Nanobody design against a bacterial nucleotidyltransferase domain-containing protein

Target sequence: MVDATVMSAIRAYLDQVREAGIHVSRAVLFGSHARGQGGPDSDIDLVVIAPEFDPRPDRELVRRLWRVRATSDSRIEPIAAGVRQWEREDGSALLELARREGVEVG

Starting nanobody, numbered sequentially along the chain: QVQLQESGGGLVQPGGSLRLSCAASGSIDPKTLLGWYRQAPGKQRELVAAILDPDLIAYADSVKGRFTISRDNAKNTVYLQMNSLKPEDTAVYYCTAFDLRDQEDYWGQGTQVTVSS

Here is the predicted structure of the unmutated complex.
């Protein structure tokens, strides 16, 4: 369902995030690529789940995701989420959408 | 940078309908999640509905099938159509916008919805 080149870009990005010191435990793709409707210029909307983002993402850690994106794939739109934050039933609207509509990818 | 203003709240009998509107001022990035939360007295705020685009919508289980969220990007407006209203829907309803890039929430002032005989 998800394009193989998109999956490859995501995996490379997550590897670089891990090299930057963030212990990614899970990642969830949502948006047009998760629906099989993405084109070559479509954003790759990606929730990056790691314990360093609990209880909520620190501004510097969010900026680190964007710095890694700058040397990886510019289509990636990363969103930081904590492990416990991801598992909460009363989480943010965005995380609820990602849970309902997303595809786990890492 | 985004200002949100709700309207359409009020008093309605059980089984009735209301339509909430939320107008956003300023520029709204297309990658902005718009939504509605509610808070009843003595309860925690809860998600009611959220929309990113027509195919990416979430509803709380308690309102699914009764409430419909939509957005009009030309008017920078999000709507919540509330049908088959029940007393437990009584709450202050808040319009929200979430910017995916900076992960910041923006909130309106809230509009009261009261469902009572």
């Amino acid at each position: 369902m998800v394009d193989a080149t998109v999956m490859s870009a995501i995996r490379a990005y997550l590897d670089q995030v891990r090299e930057a010191g963030i212990h990614v435990s899970r990642a969830v793709l949502f948006g047009s690529h998760a629906r099989g409707q993405g084109g070559p210029d479509s954003d790759i909307d990606l929730v990056v789940i790691a314990p360093e983002f609990d209880p909520r993402p620190d501004r510097e850690l969010v900026r680190r995701l964007w710095r890694v994106r700058a040397t990886s794939d510019s289509r990636i739109e990363p969103i930081a989420a904590g492990v416990r934050q991801w598992e909460r039933e009363d989480g943010s609207a965005l995380l609820e959408l990602a849970r309902r509509e997303g595809v786990e990818v890492g | 940078q985004v200002q949100l203003q709700e309207s359409g709240g009020g008093l309605v009998q059980p089984g009735g309908s209301l339509r909430l509107s939320c107008a956003a001022s300023g520029s709204i990035d297309p990658k902005t999640l718009l939504g509605w939360y509610r808070q009843a007295p003595g309860k925690q705020r809860e998600l009611v509905a959220a929309i990113l685009d027509p195919d990416l919508i979430a509803y709380a289980d308690s309102v699914k099938g009764r409430f419909t969220i939509s957005r009009d990007n030309a008017k920078n407006t999000v709507y919540l159509q509330m049908n088959s209203l029940k007393p437990e829907d009584t709450a202050v309803y808040y319009c929200t916008a979430f910017d995916l890039r900076d992960q910041e929430d923006y909130w309106g002032q809230g509009t009261q919805v009261t469902v009572s005989s």

Every structure and binding outcome here comes from computation, not measurement.

1. The first mutant is L33Q in CDR1, where the binder's leucine rests against target A93 and L94. The edit leaves predicted affinity about as it is, and the starting design remains the parent. Q33 keeps both contacts and adds a hydrogen bond to the backbone of target L94, while binder K31 loses its salt bridge to target D45. Gains and losses may simply cancel.

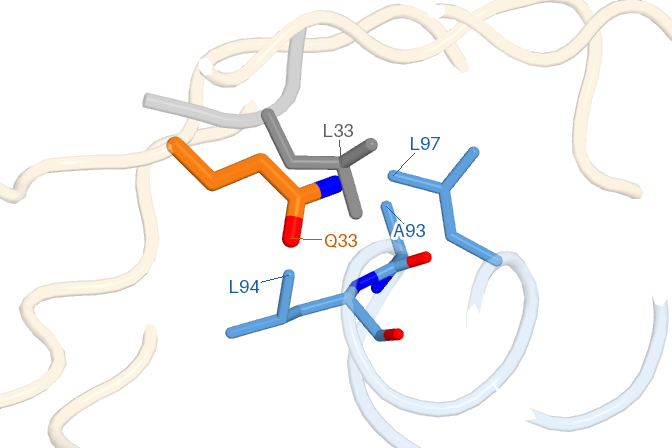
L33Q beside target A93, L94 and L97, with the old side chain gray, the new one orange and target residues blue. Throughout, dashed lines are the polar contacts of just the one model drawn; the text goes by what most predictions agree on, which may be fewer bonds.

2. The binder is altered by Q103K in CDR3, replacing a glutamine that lies against target I79 and A80 and hydrogen-bonds to the A80 backbone. Its predicted grip loosens, and the edit is dropped. The mutant cannot be placed reliably on the target. Lysine probably substitutes poorly for a neutral amide on this strand, and it brings a charge close to nonpolar side chains.

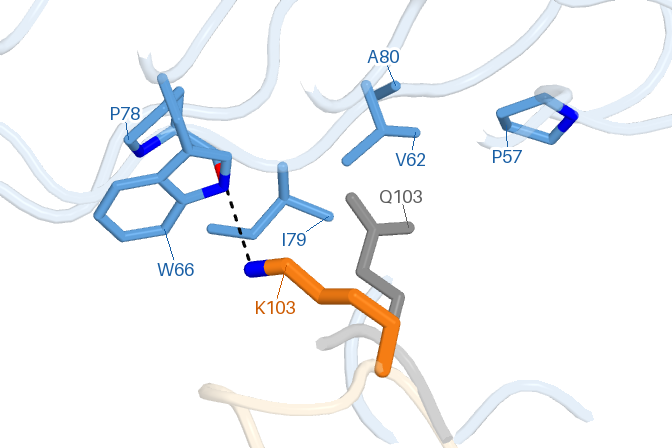
Q103K with target V62, P78, I79 and A80.

3. L52I and A58V both fall in CDR2, where L52 grazes target F30 and A58 touches target L97. This mutant is predicted to bind better and becomes the parent. Both new side chains meet target L97, and V58 also reaches target R100. Fuller nonpolar coverage of that helix is a plausible reason, though the credit cannot be divided between the edits.

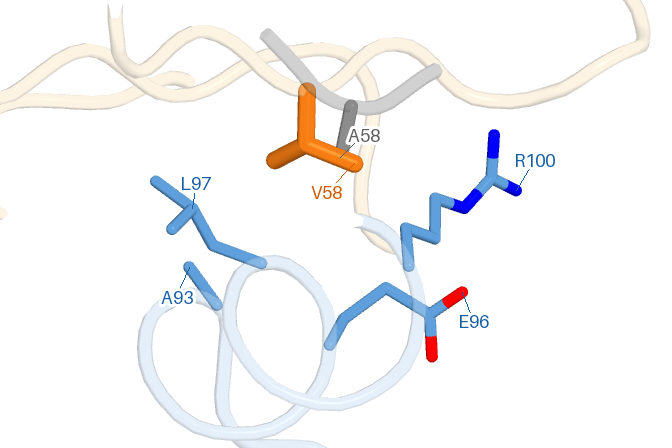
A58V with target A93, E96, L97 and R100.

4. K31E, I52T and Y59S come together. In the parent, K31 forms salt bridges with target D43 and D45, I52 touches target L97, and the Y59 backbone hydrogen-bonds to target R100. Relative to the parent, the edits make a far poorer predicted binder and are discarded. No dependable model of the complex emerges. A glutamate facing two aspartates is the obvious suspect, but it is not tested alone.

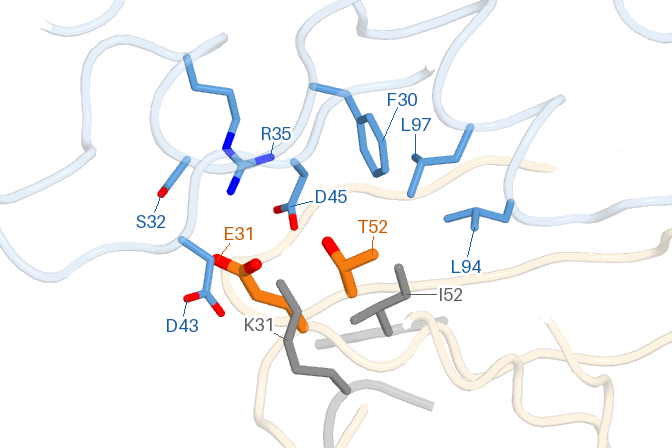
K31E and I52T with target D43, D45 and L97.

5. F98L, L100W and Q103F rework CDR3, where F98 contacts target L94, L100 contacts target I79, and Q103 holds target I79 and A80. For this mutant, predicted affinity falls sharply, so the parent stays. Its bound position is uncertain. Phenylalanine cannot make glutamine's side-chain hydrogen bond, and two larger rings may crowd the target strand.

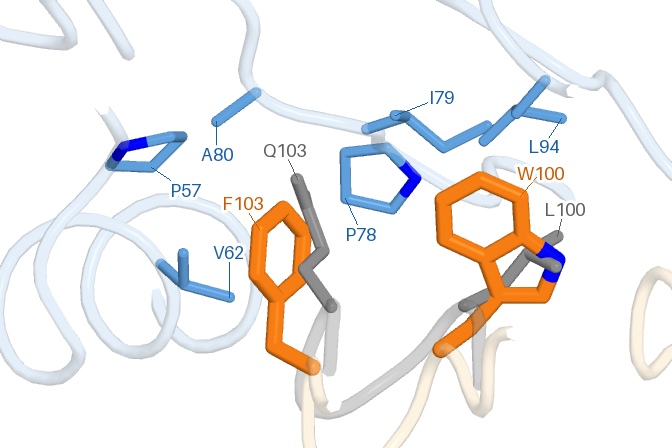
Q103F and L100W, overlaid on the parent's pose, with target I79, A80 and L94.

6. A50W, I57L and Y59N are all CDR2 edits. A50 just brushes target A93, I57 has marginal contact with target L97 and E101, and Y59 bonds through its backbone to target R100. The set greatly weakens predicted affinity and is not kept. There is no trustworthy structure to explain this, though tryptophan may well be too large for the space around A50.

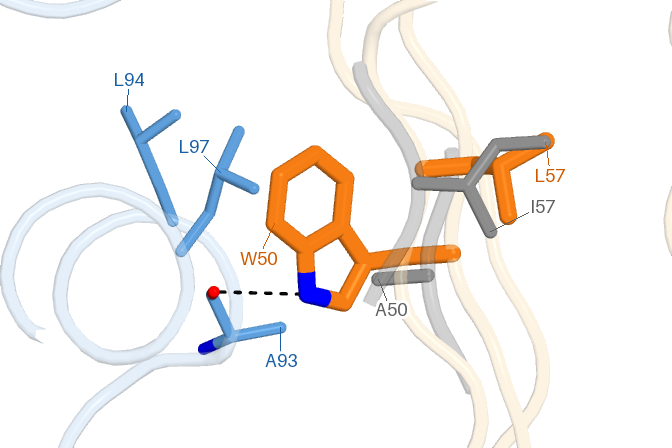
A50W and I57L with target A93, L94 and L97.

7. The binder is altered by D55E, V58M and Y59E. D55 has a salt bridge and a backbone hydrogen bond to target R35, V58 sits against target L97 and R100, and the Y59 backbone bonds to that same R100. The predicted grip stays much as it was, and the parent is retained. All these contacts survive, and M58 adds target E96. The tolerance probably reflects a conserved charge at binder position 55 and a bond at 59 that needs no particular side chain.

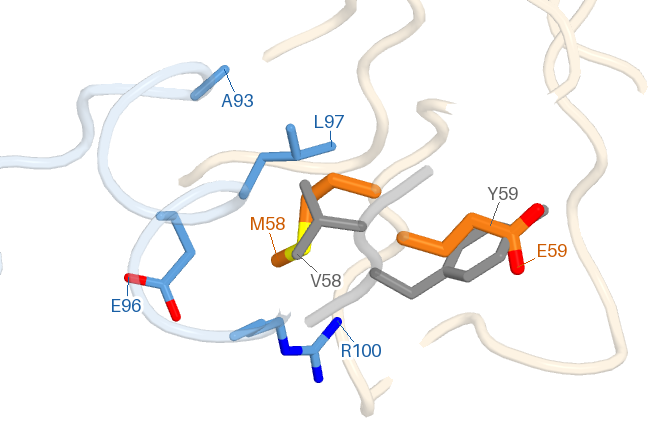
V58M and Y59E with target E96, L97 and R100.

8. I52L and L56N replace an isoleucine touching target L97 and a leucine lying against target F30, G31 and L97. The mutant is expected to bind about equally and is not adopted. L52 only skims target F30, while N56 keeps target L97 and hydrogen-bonds to target R35. The new polar contact may make up for the reduced packing.

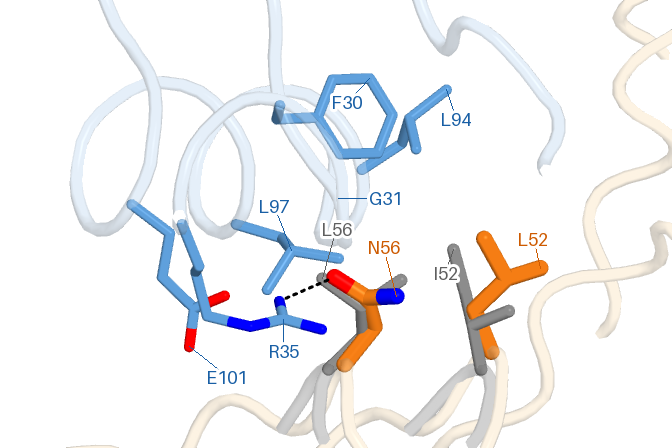
L56N and I52L with target F30, G31, R35 and L97.

9. V58Y, Y59E and Q103W change the valine on target L97 and R100, its neighbor whose backbone bonds to target R100, and the glutamine on target I79 and A80. The result is a much poorer predicted binder than the parent and is set aside. No bound arrangement is predicted with confidence. Since Y59E is tolerated in mutant 7, the two bulky aromatics are the likelier cause.

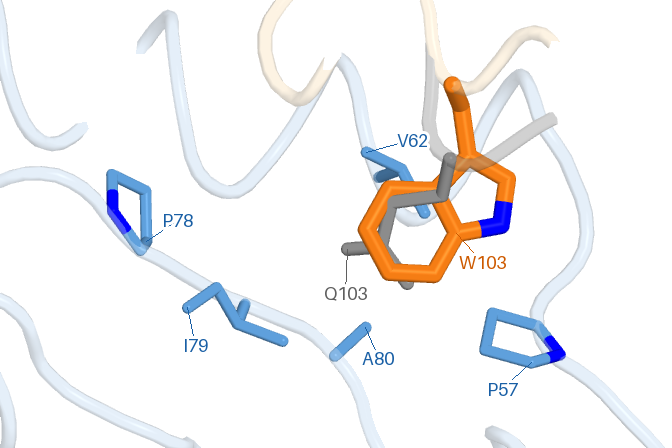
Q103W with target V62, P78, I79 and A80.

10. K31R is a single edit to the CDR1 lysine that pairs with target D43 and D45. Predicted affinity rises, and this mutant becomes the parent. R31 keeps both salt bridges, and the backbone of binder R101 gains a hydrogen bond to target W66. Arginine's broad guanidinium group may span the two carboxylates better than lysine's amine does.

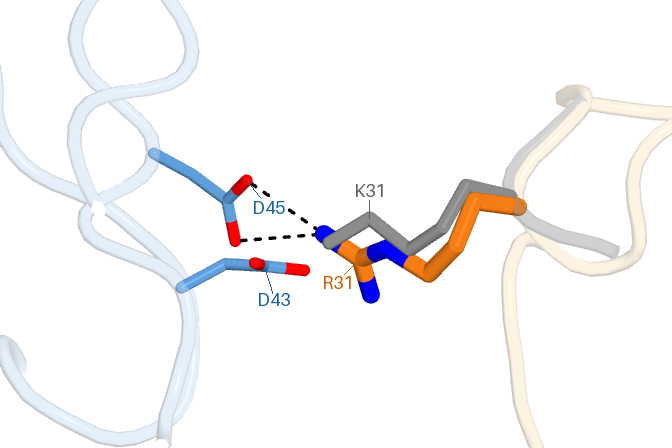
K31R with target D43 and D45.

11. L56I and V58I change the leucine on target G31 and L97 and the valine on target L97 and R100. The pair weakens predicted affinity and is dropped. Both isoleucines keep those partners and I58 adds target E96, but binder I52 loses touch with target L97. The new shapes may disturb packing around that leucine, although the contacts do not clearly explain the loss.

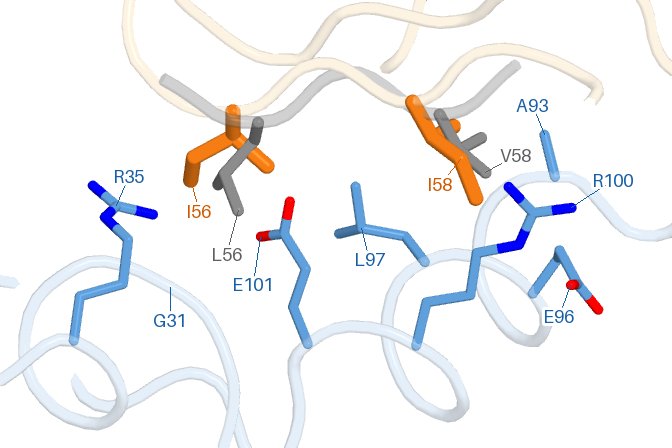
L56I and V58I with target G31, E96, L97 and R100.

12. The binder is altered by L56Y alone, again at the leucine against target G31 and L97. Its modelled grip loosens, so the parent stands. Y56 lies against target F30, G31 and R35 and hydrogen-bonds to the backbone of target S32. However, binder positions 52 and 56 both lose target L97, and binder D61 loses its salt bridge to target R100. The ring seems to gain its contacts at the expense of those on the helix.

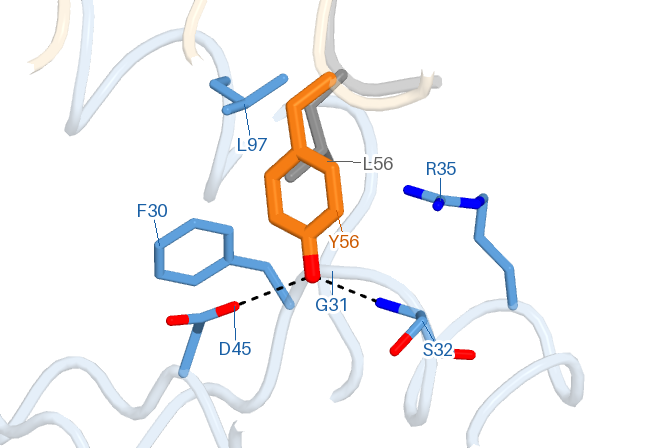
L56Y with target F30, G31, S32, R35 and L97.

13. L56S, Y59I and D105Q span CDR2 and CDR3. L56 touches target G31 and L97, the Y59 backbone bonds to target R100, and D105 forms a salt bridge with target R56. The mutant is predicted to bind far better, and all three edits pass into the parent. S56 hydrogen-bonds to target R35, I59 keeps the backbone bond, and Q105 has no stable partner. A small polar residue may suit the spot beside target R35, but no edit is isolated, and the contacts do not account for so large a gain.

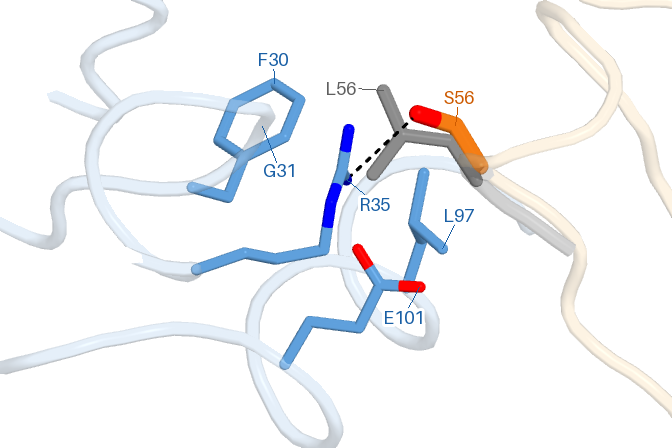
L56S with target G31, R35 and L97.

14. P30R, I52L and E104D place one edit in each CDR. P30 has no consistent target contact, I52 touches target L97, and E104 hardly reaches target R59. Relative to the parent, they make a better predicted binder and are carried forward. R30 forms a salt bridge with target D43 and D104 with target R59, while L52 makes no lasting contact. Binder R31 also picks up target E77, and S56 meets target L97. The added charge pairs are the likely source of the gain.

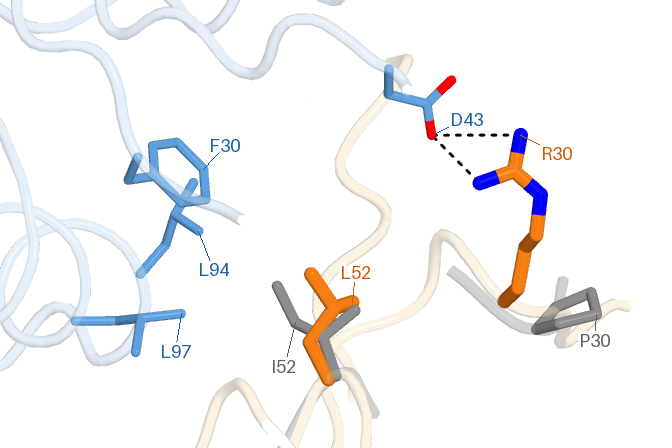
I52L and P30R with target F30, D43 and L97.

15. D55R, S56N and I59Y return to CDR2. The D55 backbone and S56 both hydrogen-bond to target R35, S56 also touches target L97, and the I59 backbone bonds to target R100. Predicted affinity falls steeply, and the parent is kept. R55 now puts a positive charge near target R35, N56 keeps its hydrogen bond but loses target L97, and Y59 keeps the backbone bond. Binder R101 also loses its salt bridge to target E77. Repulsion is a likely cause, though replacing two residues gained in mutant 13 may matter too.

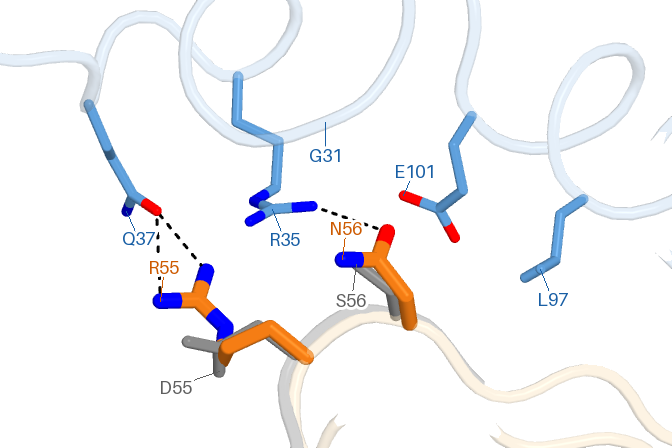
S56N and D55R with target G31, R35 and L97.

16. A50S, R101S and D102E are made together. A50 and D102 lightly touch target A93 and V62, respectively. R101 rests on target W66, bonds to it through the binder backbone and pairs with target E77, while lying near the like-charged target R69. The edits weaken predicted affinity and are not retained. S101 keeps only the backbone bond, S50 stays marginal, and E102 gains a salt bridge to target R59. Losing the arginine's side-chain contacts probably outweighs that gain.

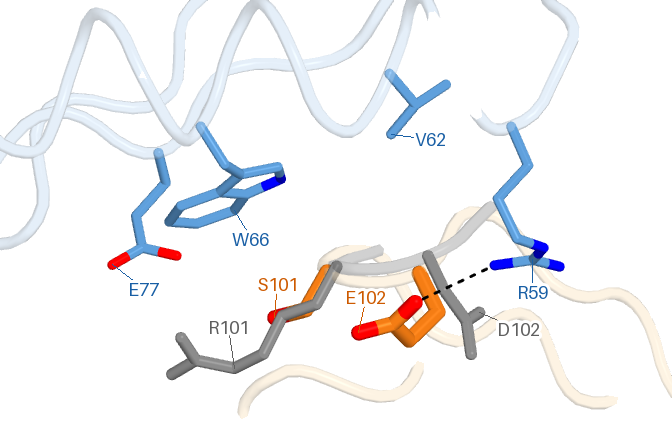
R101S and D102E with target R59, V62, W66 and E77.

17. The binder is altered by L33Y, D55K and Q103Y. L33 sits on target A93 and L94, the D55 backbone bonds to target R35, and Q103 holds target I79 and A80. The predicted grip loosens greatly, and the mutant is discarded. Its placement is too uncertain to read contacts from. Either tyrosine could crowd its site, and the lysine could repel target R35.

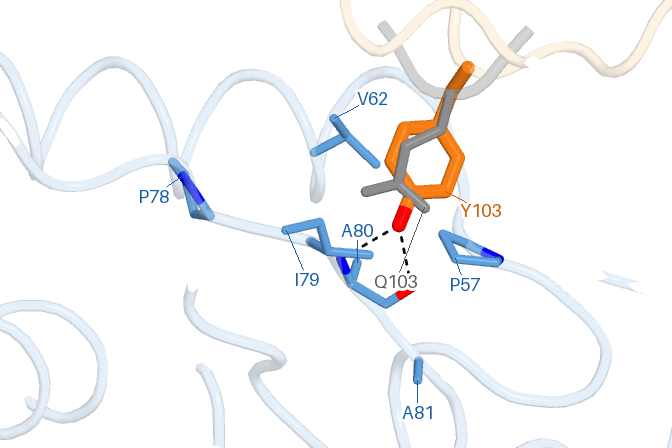
Q103Y with target V62, I79, A80 and A81.

18. R101V and D102E replace the arginine that engages target W66 and E77 near target R69, and the aspartate at the edge of target V62. The mutant is predicted to bind about equally, so the parent is unchanged. V101 keeps both the packing and the backbone bond with target W66, and E102 pairs with target R63. Comparison with mutant 16 suggests that nonpolar contact with the tryptophan matters more than the salt bridge to target E77, although that mutant also carries A50S.

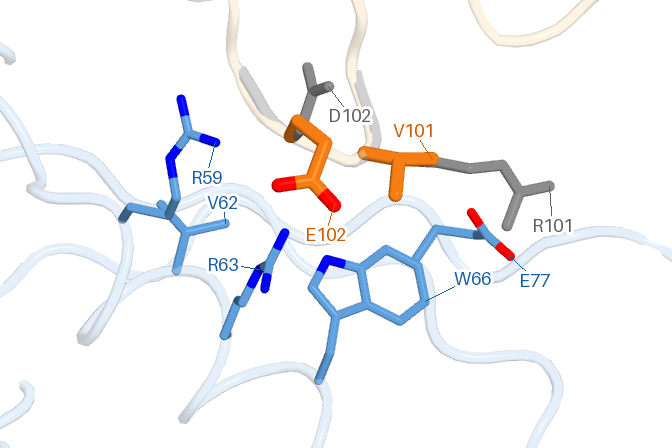
R101V and D102E with target R63, W66 and E77.

19. L33I, L100N and R101L change the binder's contacts with target A93 and L94, with I79 and L94, and with W66 and E77, respectively. Relative to the parent, they make a far poorer predicted binder and are dropped. The prediction settles on no reliable complex. A polar asparagine between target I79 and L94 is a plausible cause, but the other edits cannot be cleared.

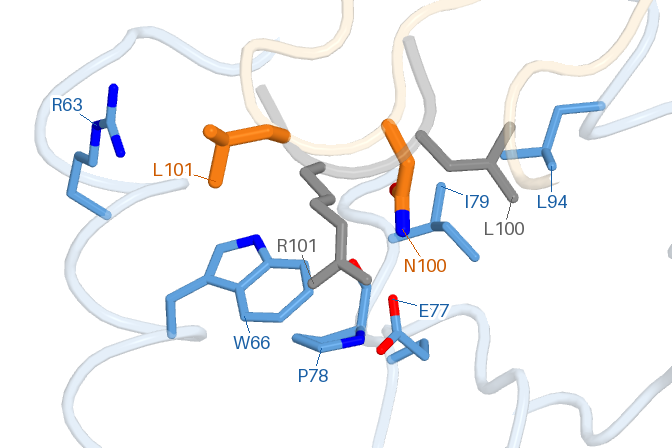
L100N and R101L with target W66, E77, I79 and L94.

The best design overall is mutant 14, predicted to bind far better than the starting nanobody and with a confidently modelled interface. It carries P30R, K31R, L56S, A58V, Y59I, E104D and D105Q, with position 52 back at leucine.

Final sequence: QVQLQESGGGLVQPGGSLRLSCAASGSIDRRTLLGWYRQAPGKQRELVAAILDPDSIVIADSVKGRFTISRDNAKNTVYLQMNSLKPEDTAVYYCTAFDLRDQDQYWGQGTQVTVSS

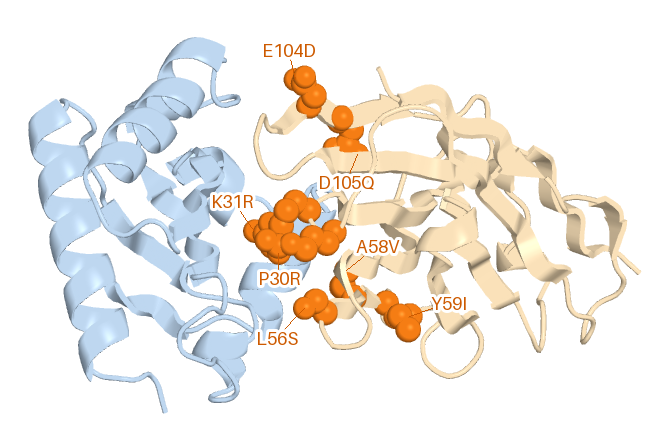
The whole final complex, with the target pale blue, the binder pale orange and side chains that differ from the start as orange spheres.

The predictions favor a nonpolar center with matched charges around it. Binder L33, F98 and L100 gather on target L94 and extend to target A93 and I79, supported by framework Y37 and L47 around target G91, A93 and E96. Binder Q103 hydrogen-bonds to the backbone of target A80 and is best left alone: every mutant that replaces it fares worse, although only lysine is tested singly.

Around that center, the predictions favor arginines at binder positions 30 and 31, facing target D43, D45 and E77, and aspartates at 61 and 104, facing target R100 and R59. Of these, only R31 has its benefit isolated by a single edit. Near target R35, they favor an acidic residue at binder 55 and a small hydrogen-bonding one at 56. Binder 58 suits a moderate nonpolar side chain such as valine, 59 bonds through its backbone, and 101 appears to need enough side chain to lie against target W66.

The changes to avoid, on the same predictions, are lysine at binder 103 and tyrosine at 56. Mutants with several edits also warn, less specifically, against negative charge at binder 31, positive charge at 55, a polar residue at 100, and large aromatics at 33, 50, 58, 100 or 103.